Substitutions in a minibinder against a bacterial response regulatory domain

The target was a response regulatory domain-containing protein from bacteria.

Target sequence: MKKEVTILVAEDDEGHAALIRKNLQRAGITNLIIHFKDGQEILDFLSLKGEGPHRLPETPYILLLDIRMPKTDGVEVLRQVKEDENLRKIPVIMVTTTDDPREIDRCHALGCSNYITKPIDSEQFMRAIHQLGLFLMVVEVPRINGEII

Starting binder sequence: QYLSKEDLKDLKSLFENRGKSIRSRLTDEQRKSLEKVLDKFLEEIDEYFKDGVFTYEDGQAFINAFLIAMEFILDPEDFKEFAKSIRKALRQ

Predicted complex (target, then binder):
Amino acid sequence: MKKEVTILVAEDDEGHAALIRKNLQRAGITNLIIHFKDGQEILDFLSLKGEGPHRLPETPYILLLDIRMPKTDGVEVLRQVKEDENLRKIPVIMVTTTDDPREIDRCHALGCSNYITKPIDSEQFMRAIHQLGLFLMVVEVPRINGEII
Amino acid sequence: QYLSKEDLKDLKSLFENRGKSIRSRLTDEQRKSLEKVLDKFLEEIDEYFKDGVFTYEDGQAFINAFLIAMEFILDPEDFKEFAKSIRKALRQ
């Protein structure tokens, strides 16, 4: 993965966010990682709203997105990202504790093709994130100028 | 439950054959990326079996990570077809 790619992590649990960061780094990911504590923060960043930081033009992003977050949940974030012509090319990877088939089916219907389920066993979760990191090392990420890329 | 040596052989064959079948529909850039991801997949399978521990859950997570990487490479329609065929084969 090119060094210019920025990894966005939308996760309300700081412990889980730290484990995600640690295990991506153990897989060799050195890219910038930005953490968002709720769905509204990530939406404001991507939609250029609010007072917080905002996405940059010409920058390729990957979004690791937890379904369960305060304010705006991950399914709603996914829906808005995939329906926005400027944002729909952002690769979104769902990271969640739910194995509810209805939520998984809704994510697939909205354009999420894959997800990582957070297992009860934190060791299995760390291995899953590490495995993801190993494959992310060899991929190329498209820039997010949809009709503007 | 654990994955057998036969399961590993079937996984390698499945992914190699699916890679070959889709290759003619890809750009040169997509082909290079596919080769990198396939080489990584085969390398990691061998590494896991060297340790002698490969649970069903480890296999599921590994395949999900591979499919996530394939989503970066393939156009959406091609990926949906590829992922569907892989998941269907794994139910058996």

All structures and binding effects described here were computed, and however plausible, they remain predictions without measurement.

The first variant combined E44Q, I68V and F79D. Binder Glu44, in helix 2, had rested on target Leu134; Ile68, in helix 3, on target Ile93, Asn114, Ile116 and Leu132; and Phe79, in helix 4, on target Ser113. Assuming the binder acquired these substitutions, the complex was predicted to be far less stable. No reliable binding mode emerged. Shortening Ile68 may have loosened a largely hydrophobic contact, but the substitutions could not be judged separately.

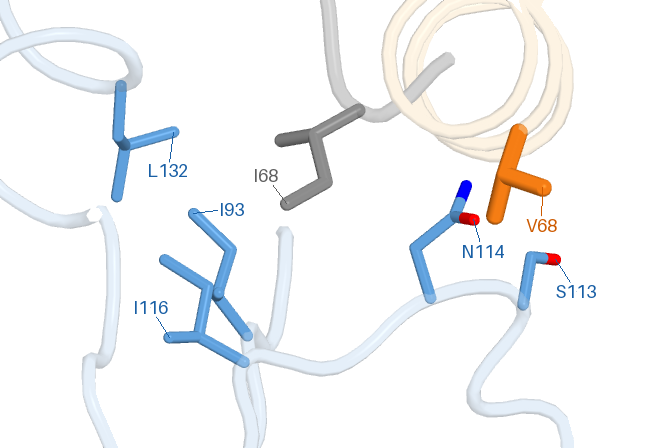
I68V near target Ile93, Ile116 and Leu132, overlaid on the starting pose, with the old side chain gray, the new one orange and target residues blue. Dashes in these pictures mark polar contacts in a single prediction; the text goes by what most predictions agree on, which may be fewer bonds.

V37F and N64I came next. Binder Val37 in helix 2 had lain against target Phe135, while Asn64 in helix 3 had only grazed target Asn114 and Tyr115. The resulting binder was predicted to be much looser than the running best, still the starting design. Its placement was uncertain. A ring at position 37 might have crowded Phe135, and isoleucine removed a polar group at position 64.

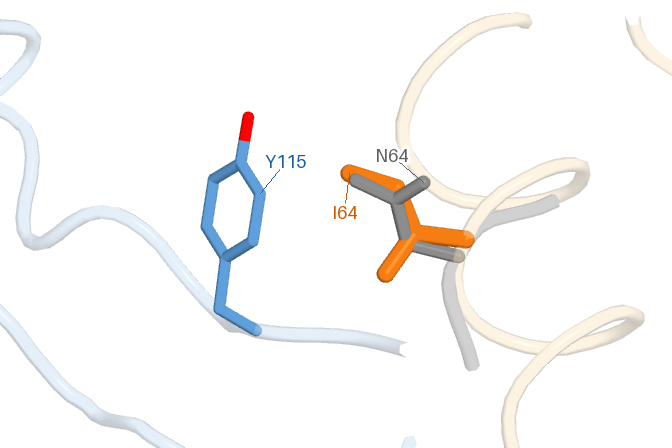
N64I beside target Tyr115, overlaid on the starting pose.

F62L and F66Y altered neighbouring turns of helix 3. Both binder phenylalanines had contacted target Phe135, and Phe62 also reached target Gln131. Due to this pair, the modelled interaction was severely undermined. The binder found no dependable position. Tyrosine may have brought a hydroxyl into greasy surroundings with no hydrogen-bond partner, though its effect was not isolated.

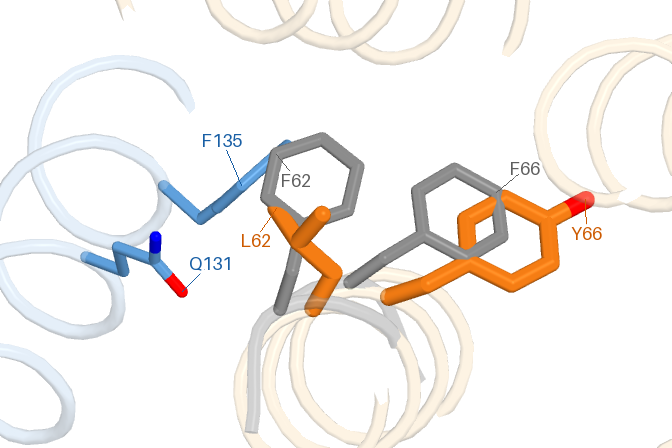
F62L and F66Y with target Gln131 and Phe135.

Another variant carried K36R, A65G and K80Q. Binder Lys36 in helix 2 had brushed target Val138, Ala65 in helix 3 had sat against target Gln131 and Phe135, and Lys80 in helix 4 had no lasting partner. The binder bearing them was predicted to stick far worse than the running best. Its pose was unresolved. A65G was a plausible culprit, since glycine removes the contacting methyl group and tends to weaken helices.

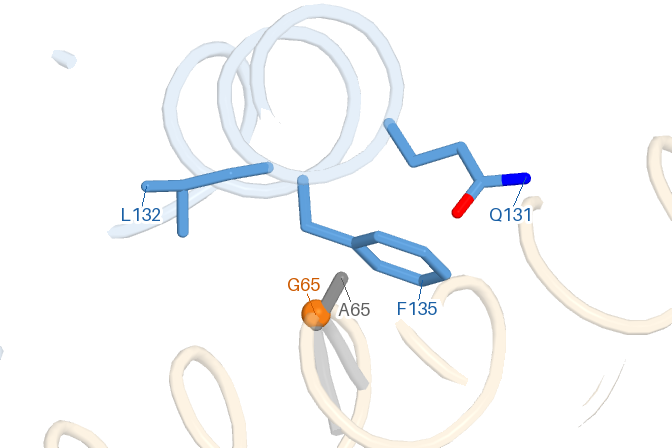
A65G with target Gln131, Leu132 and Phe135, overlaid on the starting pose.

F41D and F62N replaced binder rings in helices 2 and 3 that had both met target Phe135, with Phe62 also touching Gln131. Were the binder to take on both, the predicted result would be a large loss of binding. No trustworthy arrangement was found. Aspartate at position 41 would put a charge beside an aromatic surface, probably at a high cost in lost hydration.

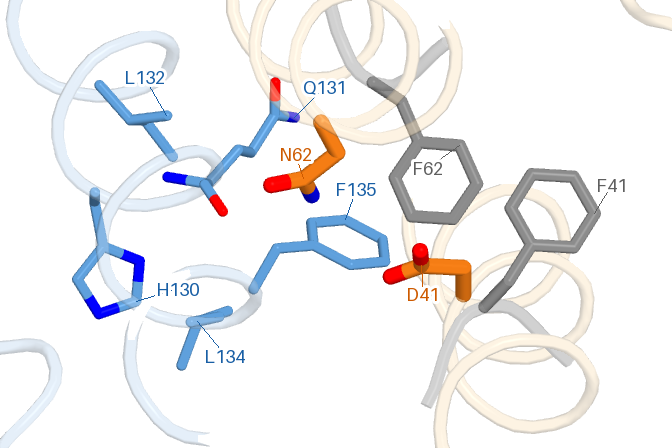
F41D and F62N near target Gln131, Leu134 and Phe135, overlaid on the starting pose.

A65L was paired with R87H. Binder Ala65 had fitted against target Gln131 and Phe135, whereas Arg87 in helix 4 had only skimmed target Ser113 and Asn114. With these substitutions, the complex was expected to be less stable. The new contacts could not be assigned reliably. Together with the glycine variant, this suggested that the space at position 65 suited a methyl group, although both tests included other changes.

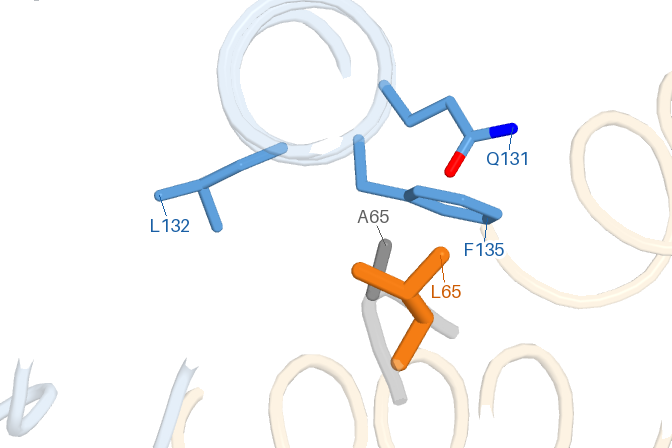
A65L with target Gln131, Leu132 and Phe135.

F62L returned, now with N64F. Binder Phe62 had leaned on target Gln131 and Phe135, and Asn64 had lain at the fringe of target Asn114 and Tyr115. This combination gave a looser predicted binder than the running best. Leu62 kept the old contacts, Phe64 settled on target Ile93, Asn114 and Ile116, and binder Ile73 reached target Val139. The added contacts did not explain the decline.

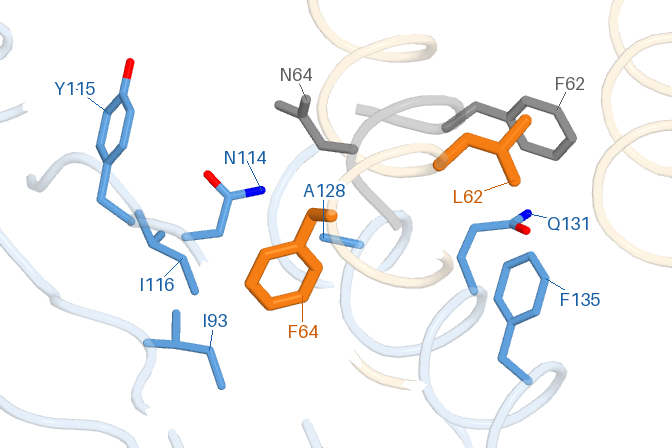
F62L and N64F with target Ile93, Asn114, Ile116, Gln131 and Phe135.

Y48H and F62Y both involved target Gln131. Binder Tyr48 in helix 2 had pressed against it and formed a hydrogen bond, while Phe62 had touched it and target Phe135. Owing to these substitutions, the computed interaction was greatly weakened. No convincing pose remained. The shorter histidine may have fallen short of Gln131, or the enlarged ring at position 62 may have fitted poorly.

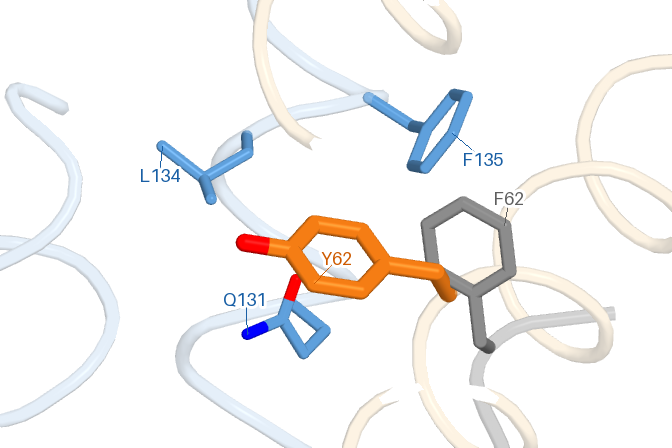
F62Y with target Gln131, Leu134 and Phe135.

F62T, N64F and L67N all fell in helix 3. Binder Phe62 had contacted target Gln131 and Phe135, Asn64 had glanced off target Asn114 and Tyr115, and Leu67 had shared a backbone hydrogen bond with Asn114. The binder carrying all three was predicted to hold the target less well than the running best. Its position was ambiguous, leaving the cause open, though a hydrophobic replacement for Asn64 had again accompanied a loss.

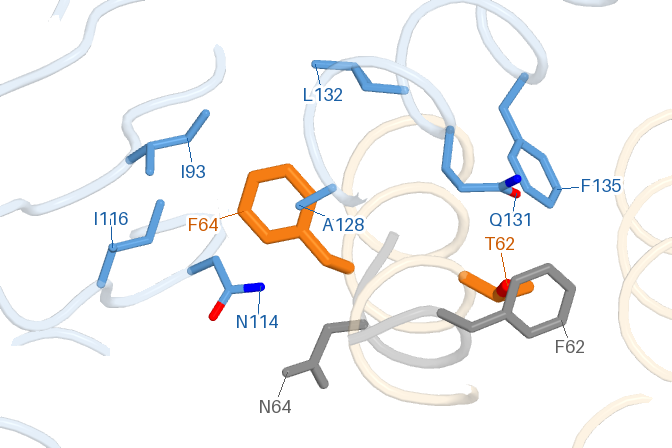
F62T and N64F with target Ile93, Asn114, Ile116, Gln131 and Phe135.

F62T was then combined with E29K and K80Q. Binder Phe62 had rested on target Gln131 and Phe135; neither Glu29 in helix 2 nor Lys80 had a persistent contact. Were the binder to adopt this set, the predicted result would be an improvement in binding, and it became the running best. Thr62 hydrogen-bonded to Gln131 while still touching Phe135. Binder Glu44 gained a hydrogen bond to Gln131 as Tyr48 lost its own, and Ala61 also met Gln131. Lys29 grazed target Ile148 and Ile149, and Gln80 grazed target Ser113. Threonine's hydroxyl and methyl plausibly suited this mixed polar and aromatic site, but the preceding variant showed that F62T did not guarantee a gain.

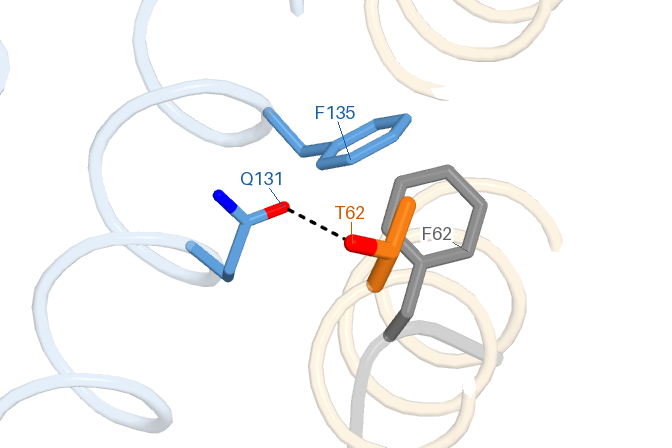
F62T with target Gln131 and Phe135.

On that new background came V37T and I68M. Binder Val37 had touched target Phe135 and Val138, and Ile68 had nestled against target Ile93, Asn114 and Leu132. Assuming both were introduced, the predicted complex was far less stable. The binder could not be placed with confidence. Threonine added polarity at a nonpolar contact, while flexible methionine may have fitted less well than branched isoleucine.

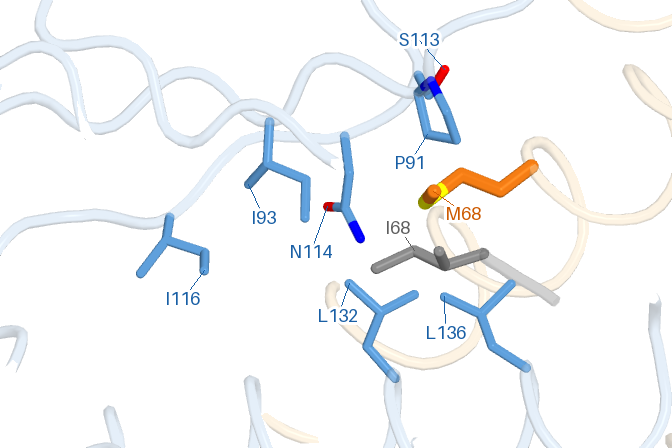
I68M with target Ile93, Asn114, Ile116 and Leu132.

E44Y and F72I followed. Binder Glu44 had hydrogen-bonded to target Gln131, and Phe72 in helix 3 had covered target Ile62, Pro91, Leu136 and Val139. The pair produced a looser modelled binder than the running best. Tyr44 kept a hydrogen bond to Gln131 and lay against it and target Leu134, but Ile72 reached only Pro91 and Val139. Elsewhere, binder Lys29 gained a salt bridge to target Glu140, Thr62 gained a backbone hydrogen bond with Gln131, and Ala61 lost touch with Gln131. Poorer filling of the hydrophobic site at position 72 probably outweighed the gains.

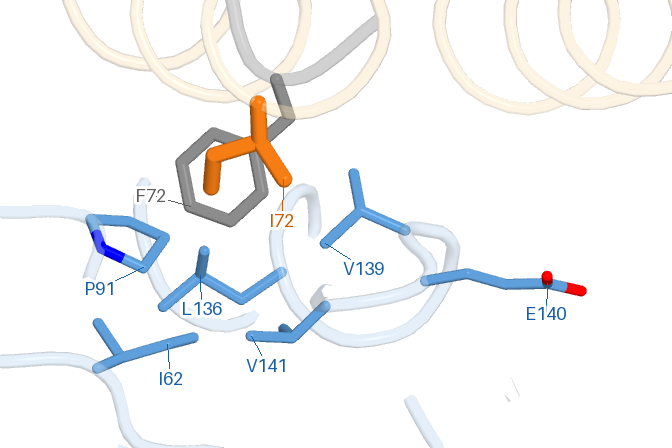
F72I with target Ile62, Pro91, Leu136 and Val139.

K36R was tried with I73V. Binder Lys36 had lain along target Val138, while Ile73 in helix 3 had no consistent partner. Due to these substitutions, the predicted interaction was reinforced, and both were carried forward. Arg36 hydrogen-bonded to the Val138 backbone and formed a salt bridge with target Glu140. Val73 made no stable contact, and binder Asn64 gained a hydrogen bond to the backbone of target Tyr115. Arginine's broad charged group likely helped by engaging a carbonyl and a carboxylate together, although it had not rescued the earlier variant containing A65G.

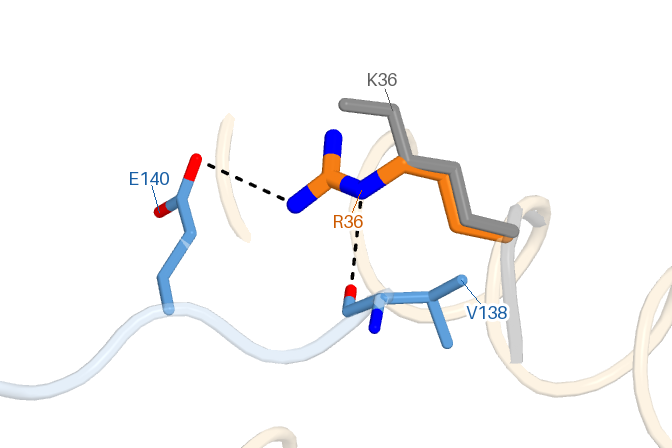
K36R with target Val138 and Glu140.

F79A and S85G were both in helix 4. Binder Phe79 now only brushed target Ser113, and Ser85 had no regular contact. The binder bearing them was predicted to stick better, and it became the new running best. Neither new residue engaged the target steadily, so the contacts offered no explanation. The ring at position 79 appeared dispensable in this background.

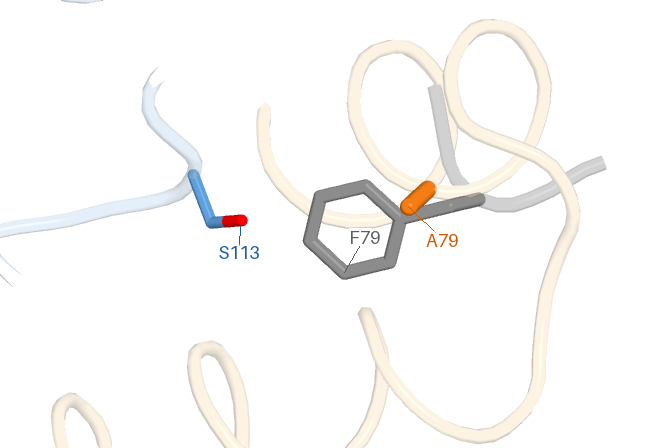
F79A near target Ser113.

S33A was combined with F72L. Binder Ser33 in helix 2 had skimmed target Glu140, and Phe72 had spanned target Ile62, Pro91, Leu136, Val139 and Val141. Were the binder to take on these substitutions, the expected result would be a loss of binding. Ala33 had no steady partner and Leu72 retained only Pro91, though binder Val73 picked up Val139. As with isoleucine, a smaller aliphatic side chain seemed unable to cover what the ring had.

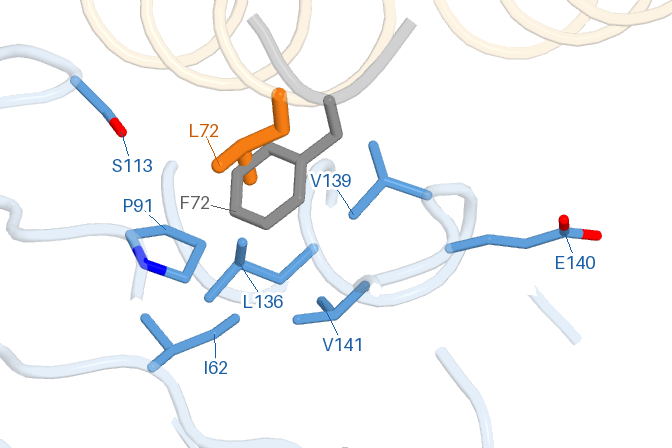
F72L with target Ile62, Pro91, Leu136, Val139 and Val141.

N64F, A65G and I68V were made together in helix 3. Binder Asn64 had bonded to the backbone of target Tyr115, Ala65 had met target Gln131 and Phe135, and Ile68 had contacted target Ile93, Asn114 and Leu132. With all three, the complex was predicted to be much less stable. Phe64 traded the hydrogen bond for contact with target Ile93, Asn114, Ile116 and Ala128. Gly65 made only faint contact, while Val68 kept its predecessor's partners. The pose shifted: binder Glu71 left target Ser113, binder Asp75 paired with target Lys89, and binder Pro76 and Glu77 met target Arg88. These peripheral gains apparently could not compensate for disturbing the central helix.

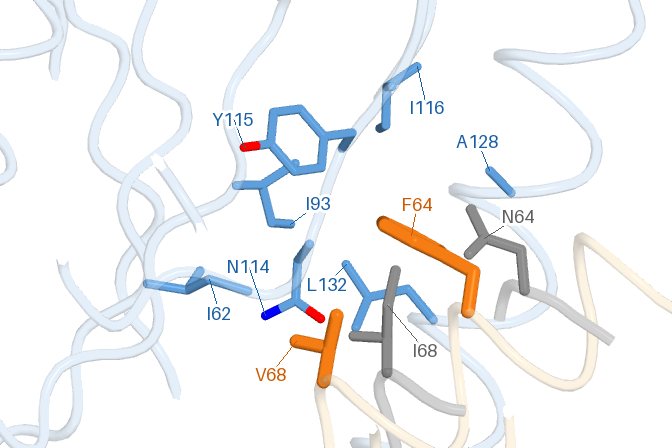
N64F and I68V with target Ile93, Asn114, Tyr115, Ile116 and Leu132.

The best design overall carried E29K, K36R, F62T, I73V, F79A, K80Q and S85G. It was predicted to bind far better than the start, with a confidently modelled interface.

Final binder sequence: QYLSKEDLKDLKSLFENRGKSIRSRLTDKQRKSLERVLDKFLEEIDEYFKDGVFTYEDGQATINAFLIAMEFVLDPEDAQEFAKGIRKALRQ

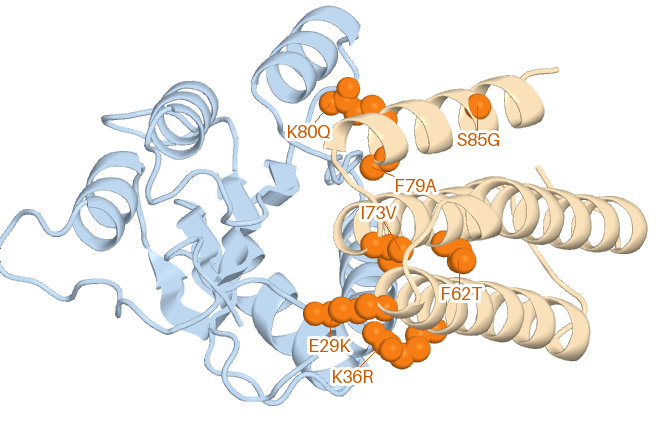
The whole final complex, with the target pale blue, the binder pale orange and side chains differing from the start as orange spheres.

The predictions favored a mostly nonpolar enclosure for target Phe135, built from binder Phe41, Ala65, Phe66, Ala69, Thr62 and the aliphatic stem of Lys40. They also favored branched Ile68 against target Ile93 and Leu132, and aromatic Phe72 across target Ile62, Pro91, Leu136, Val139 and Val141. Around this core, the preferred binder side chains were polar: Thr62 and Glu44 for target Gln131, Asn64 for the Tyr115 backbone, and Glu71 for Ser113 and Asn114. Complementary charges completed the interface, with binder Lys29 and Arg36 facing target Glu140 and binder Asp58 facing target Arg127.

The predictions argued against a smaller side chain at binder position 72, a hydrophobe at 64, glycine or leucine at 65, replacing Val37 or Ile68, and added polarity at 41 or 66. Since every variant carried several substitutions, these single-position preferences remained inferences.